The starting design is an 87-residue helical minibinder that lays its first helix across a patch of loops and strands on PxpB, a 5-oxoprolinase subunit from Actinomycetota.

Target sequence: MLRSFDGSTAEANAAARALSDEVTAARFTEVADVVPGARTVLVELVPGTEPSAGLIRALEADEAQPQRGAGRRHEIAVTYDGEDLAEVAASCRMRPFEVVELHSRAEYTVAFIGFQPGFPYLLGLPPELAVPRLASPRVKVPAGSVAIAGEYSGIYPDATPGGWRLIGRTDTVLFDAESTPPTTLQPGDVVRFVPA

Starting binder sequence: SKQREKELEEVIEEMKAWVFYDFDKLEFEGGQYLSRKETMEKMDKIIKLYLKLVKKYKKELLGMTKEEMREVMKEMLKEIMKEVMKE

Folding the sequences together gives this model.
């Protein structure tokens, strides 16, 4: 089952997170998972079940749950020596230190956790830093790489392929399968990057 | 031949990177249509089927230039992704 929201990315994401929290809190027995995305909520049903009238009504509601409180606050130390920093600065017609100032002074909200375990899609990137992904992916992005793409900043928890523009790196652990919860960041959390 | 083997390994890694890139695009621009579990399962299935197909045609691939490898192997990947995403 899928619900999507219109509006600006920030508005649609806030509504998606609020609905995701509401459906999760209601504890529908037929619900196996609730997955918030950029502007969507995906509800996965337990195999062989049908959605209740209550679940259908919750997913069709136009108003978000009142308690969309701010999540935890995180300060993440960043060394701004990313492979793409100079090219990003040139693309944005600014010097590298100006990219660092804009990126680190912004306040970010975790919109959702992506396909990689613990990979946060962070909203709040200054529009001056909006650059497209690389035209073709890197075979290997180092773990802890701090990156930007489109409206988002993000952090690669592990070494993987990727196409985001790499502006820095962090030693902050974002995913640990042995932790509860295994991900450091959750949707609705607030992030600030601190130049190291 | 050792050079061709190395080139094939490099192209394999390039094609795997395209799998990650395309799945990021789905989440980035289109919203979340799959659970994280389903995403990881589909990516793993695509990579496994791809590697099996590359192994099957390895002799033919090793007779190509690196650029020809890329062309053929990209088409192989495209068809596998189409079939897996259809499921």
């Amino acid at each position: 089952m899928l619900r999507s929201f219109d509006g600006s990315t920030a508005e649609a994401n806030a509504a998606a997170r609020a609905l995701s929290d509401e459906v999760t809190a209601a504890r529908f027995t037929e619900v196996a998972d609730v997955v918030p995305g950029a502007r969507t909520v995906l509800v996965e049903l337990v195999p062989g079940t049908e959605p209740s009238a209550g679940l259908i009504r919750a997913l069709e509601a136009d108003e978000a749950q009142p308690q969309r409180g701010a999540g935890r606050r995180h300060e993440i130390a960043v060394t701004y020596d990313g492979e793409d920093l100079a090219e990003v600065a040139a693309s944005c017609r600014m010097r590298p230190f100006e990219v660092v100032e804009l990126h680190s002074r912004a306040e970010y909200t975790v919109a959702f956790i992506g396909f990689q375990p613990g990979f946060p899609y962070l909203l709040g990137l200054p529009p001056e830093l909006a650059v497209p992904r690389l035209a073709s992916p890197r075979v290997k992005v180092p773990a802890g790489s701090v990156a930007i793409a489109g409206e988002y900043s993000g952090i690669y928890p592990d070494a993987t392929p990727g196409g985001w523009r790499l502006i820095g790196r962090t030693d902050t652990v974002l995913f640990d399968a042995e932790s509860t919860p295994p991900t450091t960041l959750q949707p609705g959390d607030v992030v600030r990057f601190v130049p190291a | 031949s050792k050079q061709r083997e190395k080139e094939l390994e490099e192209v394999i890694e390039e094609m795997k990177a395209w799998v990650f890139y395309d799945f990021d695009k789905l989440e980035f621009e289109g919203g979340q249509y799959l659970s994280r579990k389903e995403t990881m399962e589909k990516m793993d299935k695509i990579i496994k089927l791809y590697l099996k197909l590359v192994k099957k045609y390895k002799k033919e691939l090793l007779g190509m230039t690196k650029e020809e490898m890329r062309e053929v192997m990209k088409e192989m990947l495209k068809e596998i992704m189409k079939e897996v995403m259809k499921e």

All structures and binding effects here are computed, and experiments might show something different.

Binder A17, W18 and Y21 gather around target P137, while binder F20 rests against target F115, T160 and P161. Further along the helix, D24 makes polar contacts with target Y121, R133 and W164, E27 reaches the backbone of target F115, and F28 lies against target R133, A149, Y152 and W164. This design is the initial running best, and every edited position below belongs to the binder.

The first variant changes Y to I at position 21 and M to I at position 40. Y21 lies against target R133, P137 and G163 and hydrogen-bonds to R133 and the L134 backbone; M40 has no persistent contact. The calculation strongly disfavors the pair. I21 keeps only P137, probably because isoleucine lacks tyrosine's reach and hydroxyl, though position 40 may share the cost.

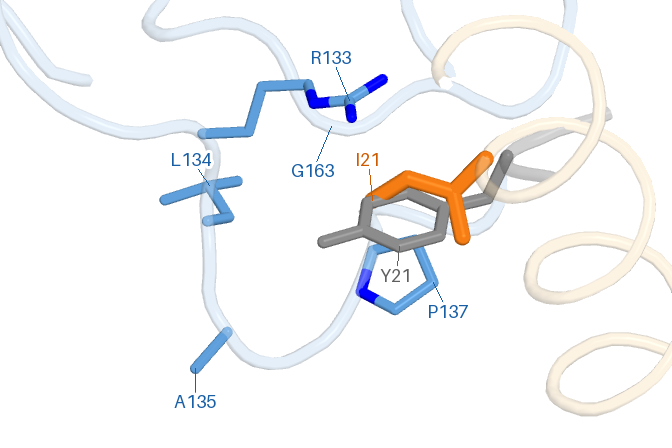
Y to I at position 21 near target R133, L134 and P137, with the old side chain gray, the new one orange and target residues blue. Each close-up shows one of several predicted models, with close polar atoms joined by dashes; the text counts only contacts that most of the models share.

Next come W to M at position 18 and Q to D at position 32. W18 touches target S136 and P137, and the Q32 backbone hydrogen-bonds to target T40. Together the edits are expected to reduce affinity. M18 retains P137 alone, and D32 only grazes target L2 and T40. The lost hydrogen bond may matter, but the two effects cannot be separated.

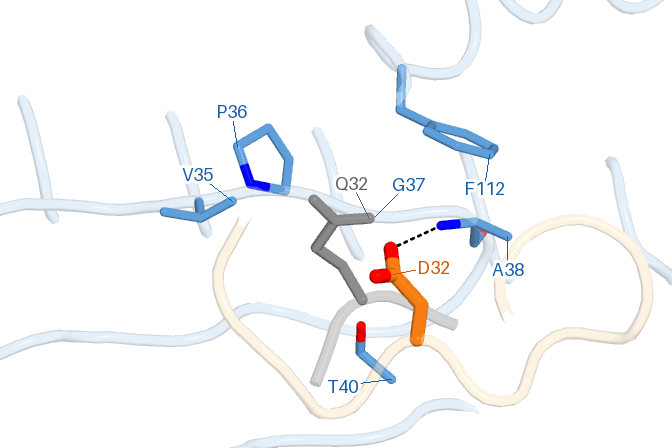
Q to D at position 32, beside target G37, A38 and T40.

Another variant combines A to E at position 17 with R to K at position 36. A17 nestles against target P137 and P161, while R36 brushes target V35, I113 and G114. Affinity is expected to fall sharply, and no reliable binding arrangement emerges. A charged glutamate plausibly fits poorly where a methyl group meets the prolines, although it is not tested alone.

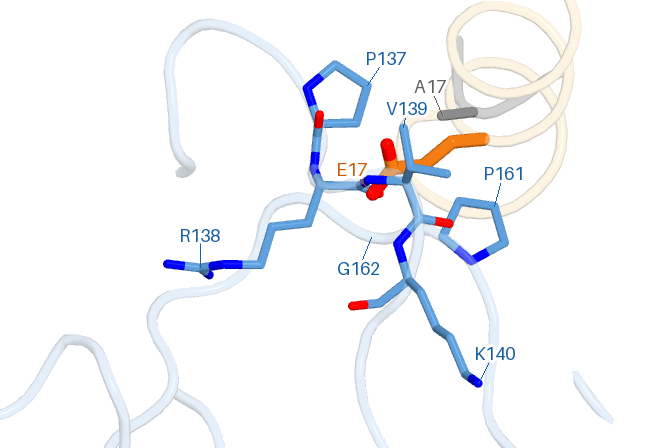
A to E at position 17, overlaid on the earlier design's pose near target P137 and P161.

A single edit, W to L at position 18, replaces the ring that touches target S136 and P137. It is favored by the calculation and becomes the running best. L18 keeps P137, binder Y21 gains a hydrogen bond to the target A135 backbone, and binder E13 and F23 pick up target V139 and F115, respectively. Binder D24 loses some packing, so the smaller side chain may let the helix settle differently.

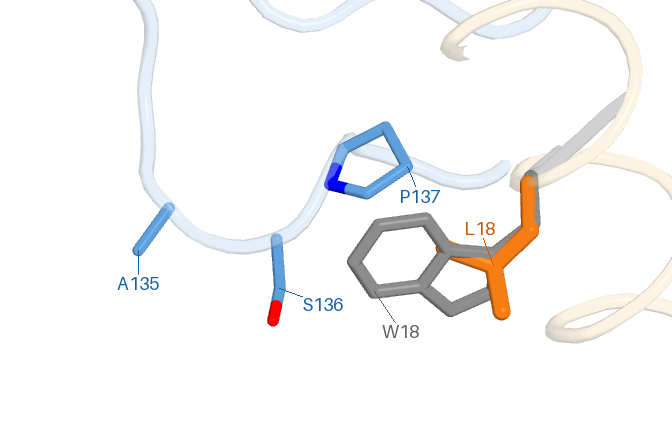
W to L at position 18, beside target A135, S136 and P137.

With L18 in place, the next edit is D to V at position 24. The aspartate hydrogen-bonds to target Y121 and W164 and forms a salt bridge with target R133. The change is expected to reduce affinity greatly, and the binder cannot be placed with confidence. Valine's side chain can make none of those bonds, which this version of the binder seems to depend on.

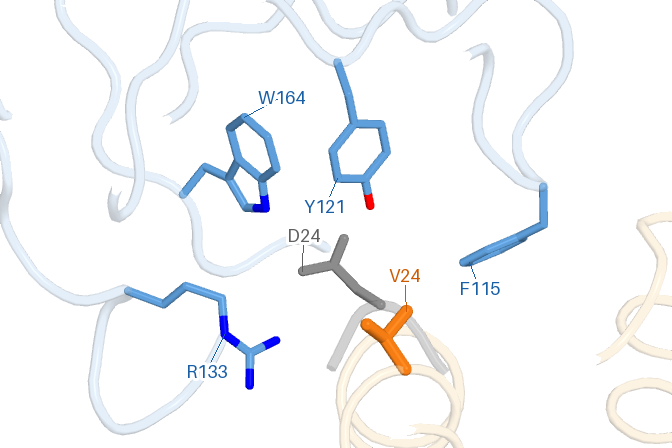
D to V at position 24, overlaid on the earlier design's pose among target Y121, R133 and W164.

Y to D at position 21 is then paired with D to L at position 24, replacing residues that both engage target R133. The calculation disfavors this variant. D21 forms a salt bridge with R133 but lacks the tyrosine's bonds to the target L134 and A135 backbone, and L24 leans on target F115. The relocated acid may partly compensate for what is lost.

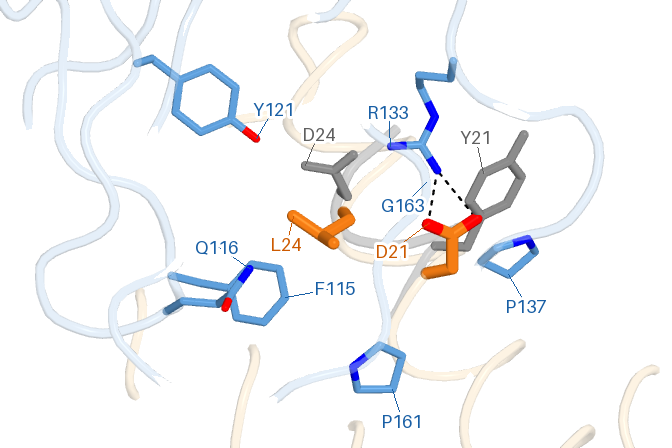
Y to D at position 21 and D to L at position 24, with target F115, R133 and P137.

D to L at position 24 also appears with L to F at position 18. L18 touches target P137, and D24 bonds to target Y121, R133 and W164. This combination is heavily disfavored by the calculation and yields no dependable pose. Here no new acid replaces the aspartate, a possible cause, though the larger ring at 18 could contribute.

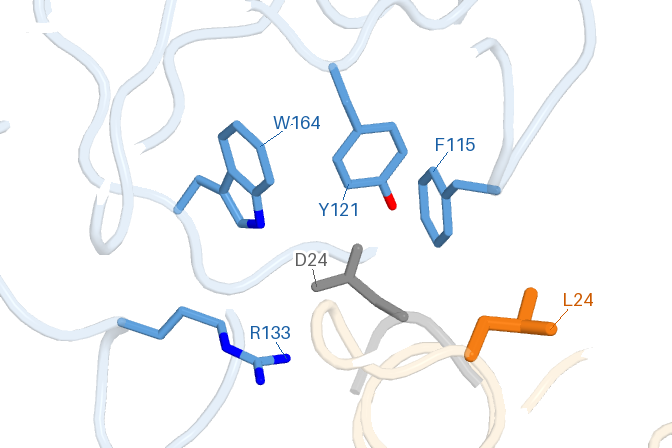
D to L at position 24, among target F115, Y121, R133 and W164.

The next variant makes D to W at position 24 and E to L at position 27. Beside the polar network of D24, E27 lies along target F112, G114, F115 and Y121, hydrogen-bonding to Y121 and the F115 backbone. A large reduction in affinity is expected, with the binder's placement left uncertain. Removing both acids probably strips away bonds that position the helix, and tryptophan may also crowd the site.

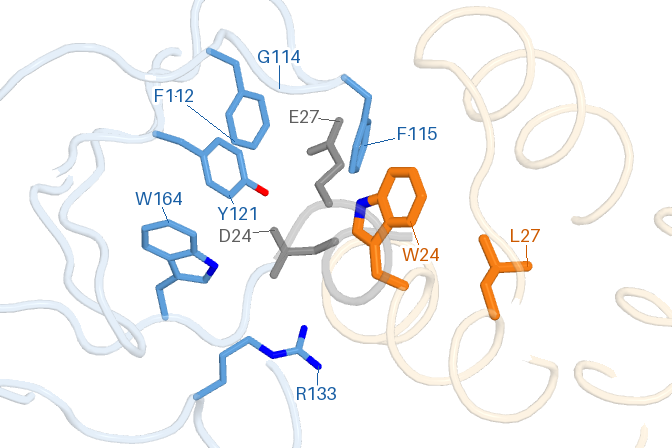
D to W at position 24 and E to L at position 27, overlaid on the earlier design's pose near target F115, Y121 and W164.

E to F at position 14 comes with G to K at position 31. E14 only skims target V139, and G31, in a loop, has no lasting contact. The calculation strongly disfavors the result. F14 does reach target S136, P137 and V139, but binder E13, F20 and R36 each lose packing, and K31 finds no stable partner. The ring may displace its neighbors, or the loop may need glycine's flexibility.

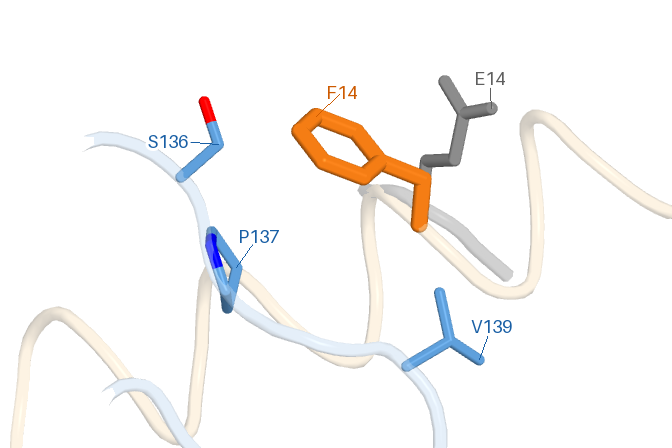
E to F at position 14, beside target S136, P137 and V139.

Then come L to E at position 18 and F to M at position 28. L18 rests on target P137, and F28 currently contacts target R133, A149 and G150. The pair is expected to enhance affinity, and both edits enter the running best. E18 still touches P137, while M28 fits against target Y121, A149, Y152 and W164. Flexible methionine may suit this aromatic hollow better than a rigid ring, although the gain could come from either edit.

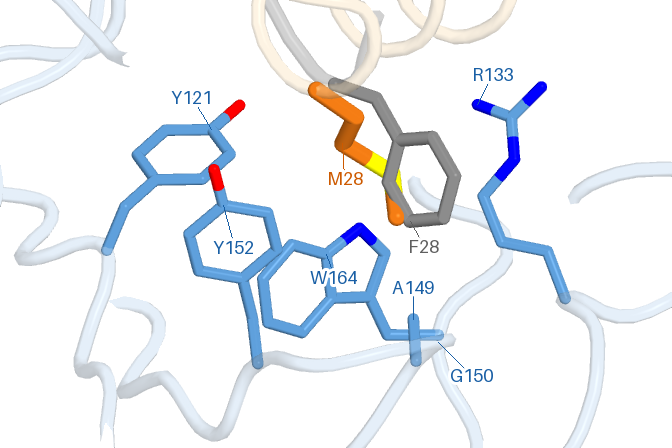
F to M at position 28, among target Y121, A149, Y152 and W164.

On this background, D to L at position 24 joins E to L at position 27. Both acids hydrogen-bond to target Y121, with D24 also holding target R133 and W164, and E27 the target F115 backbone. The variant is strongly disfavored by the calculation, and no convincing complex forms. As before, losing both acids seems to leave this stretch without a polar anchor.

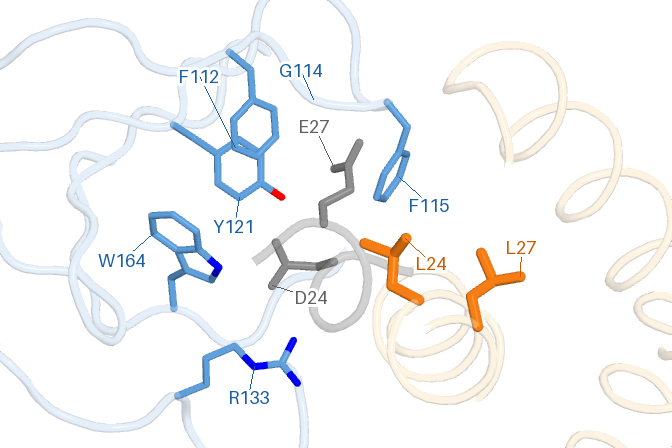
D to L at position 24 and E to L at position 27, overlaid on the earlier design's pose near target F115, Y121 and R133.

A further variant takes D to M at position 24 and G to Y at position 30. D24 has its usual polar partners, and G30 lightly touches target A38, R39 and T40. Predicted affinity is essentially unchanged, so the running best stays. M24 contacts target F115, F119 and W164, while Y30 hardly engages. Nonpolar packing at 24 may now offset the lost bonds.

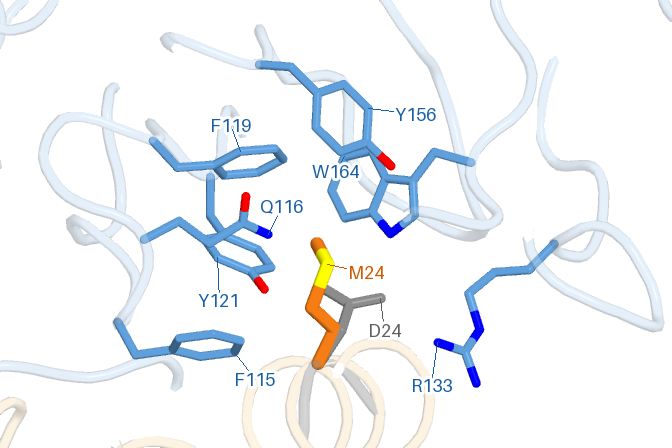
D to M at position 24, with target F115, F119 and W164.

D to V at position 24 returns, accompanied by Y to K at position 57. D24 bonds to target Y121, R133 and W164, whereas Y57, in the second helix, has no regular target partner. The calculation favors this variant, making it the running best. V24 sits against target F115 and W164, binder R36 gains a hydrogen bond to the F115 backbone, and K57 stays unengaged. Since the same valine was strongly disfavored earlier, its effect apparently depends on E18, M28, K57 or some combination. M28, a helical turn away and also touching W164, is a plausible contributor.

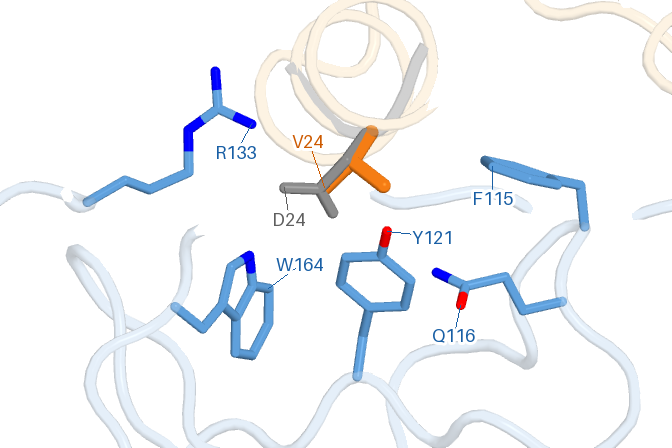
D to V at position 24, among target F115, Y121, R133 and W164.

K to G at position 25 removes a side chain that only brushes target R133. The calculation is indifferent, and the edit is not kept. G25 remains marginal to the interface, and binder Y21 loses its bond to the target A135 backbone, suggesting that neither the lysine nor that bond is decisive.

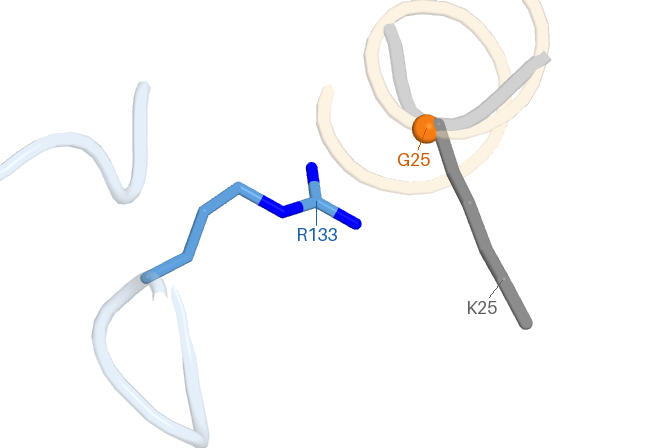
K to G at position 25, beside target R133.

Y to T at position 33 is combined with K to F at position 58. Y33 lies on target V35, G37 and L42, and K58 makes no sustained contact. Expected affinity stays about level, and neither edit carries forward. T33 just grazes target L2 and L42, F58 remains unengaged, and binder F20 gains target Q116. The tyrosine's packing appears dispensable here.

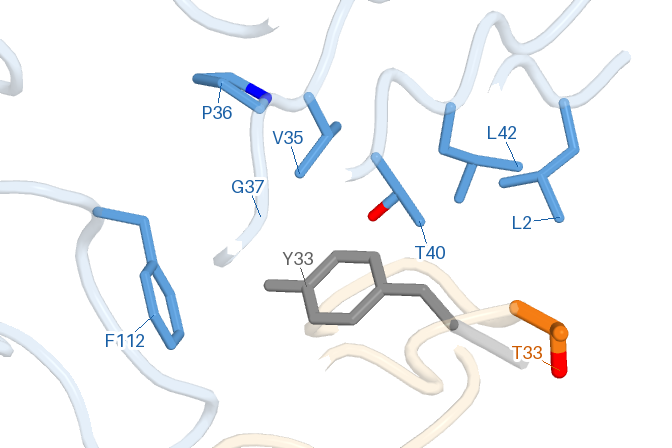
Y to T at position 33, near target L2, V35, G37 and L42.

Another variant changes M to K at position 40 and M to K at position 69. M40 has a glancing contact with target F115, and M69, in the third helix, has no steady one. The pair is neither favored nor disfavored by the calculation, so the running best stands. Neither lysine holds the target, and binder R36 loses its bond to the F115 backbone at no evident cost.

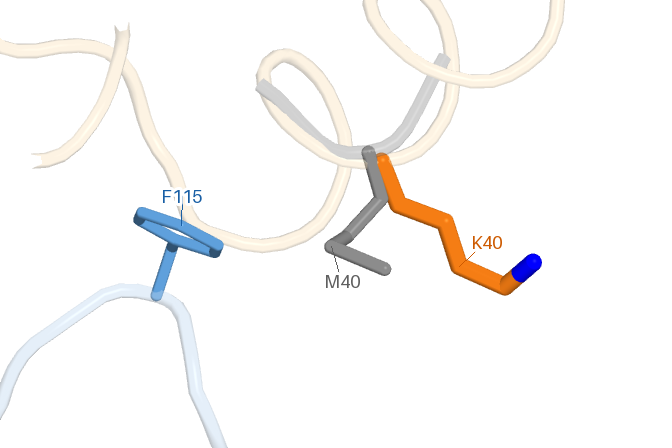
M to K at position 40, near target F115.

The best design overall carries W to E at position 18, D to V at position 24, F to M at position 28 and Y to K at position 57. Together these are expected to enhance affinity greatly over the start, and the interface is predicted with confidence.

Final binder sequence: SKQREKELEEVIEEMKAEVFYDFVKLEMEGGQYLSRKETMEKMDKIIKLYLKLVKKKKKELLGMTKEEMREVMKEMLKEIMKEVMKE

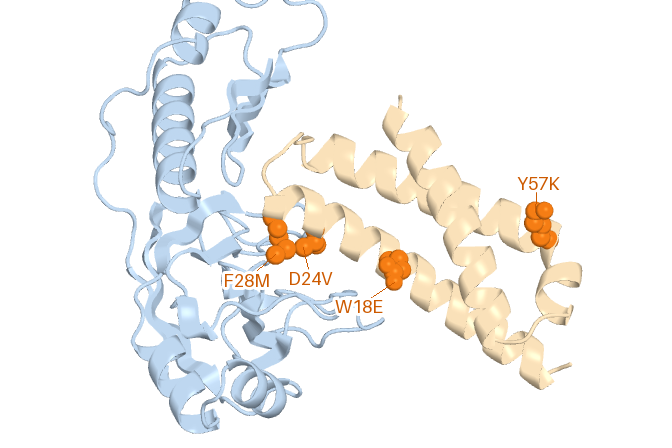
The final complex, with the target pale blue, the binder pale orange and side chains that differ from the start as orange spheres.

For this target, the predictions favor a helix running from the target's P137 and P161 to the aromatic surface around its F115, Y121 and W164. At the proline end, they favor a small alanine at binder position 17 and a tyrosine at 21 that both packs and hydrogen-bonds, though both inferences come from paired edits. At 18, leucine is preferred to tryptophan, and glutamate is accommodated. Target F115 is a hub, surrounded in the best design by binder F20, F23, V24 and E27, with R36, T39 and M43 joining from the second helix.

In the middle of the interface, the favored combination is a hydrogen-bonding glutamate at 27, a flexible methionine at 28 and a compact valine at 24. Position 24 depends on context: aspartate is preferred in the background with L18 and F28, while valine or methionine holds up only in variants carrying E18, E27 and M28. Positions 25, 33, 40, 58 and 69 appear tolerant of the changes tried in the best design. The predictions argue against replacing both acids at 24 and 27 with hydrophobic residues and, more tentatively, against a charge at 17, a shorter side chain at 21, or an aromatic ring at 14 together with lysine at 31.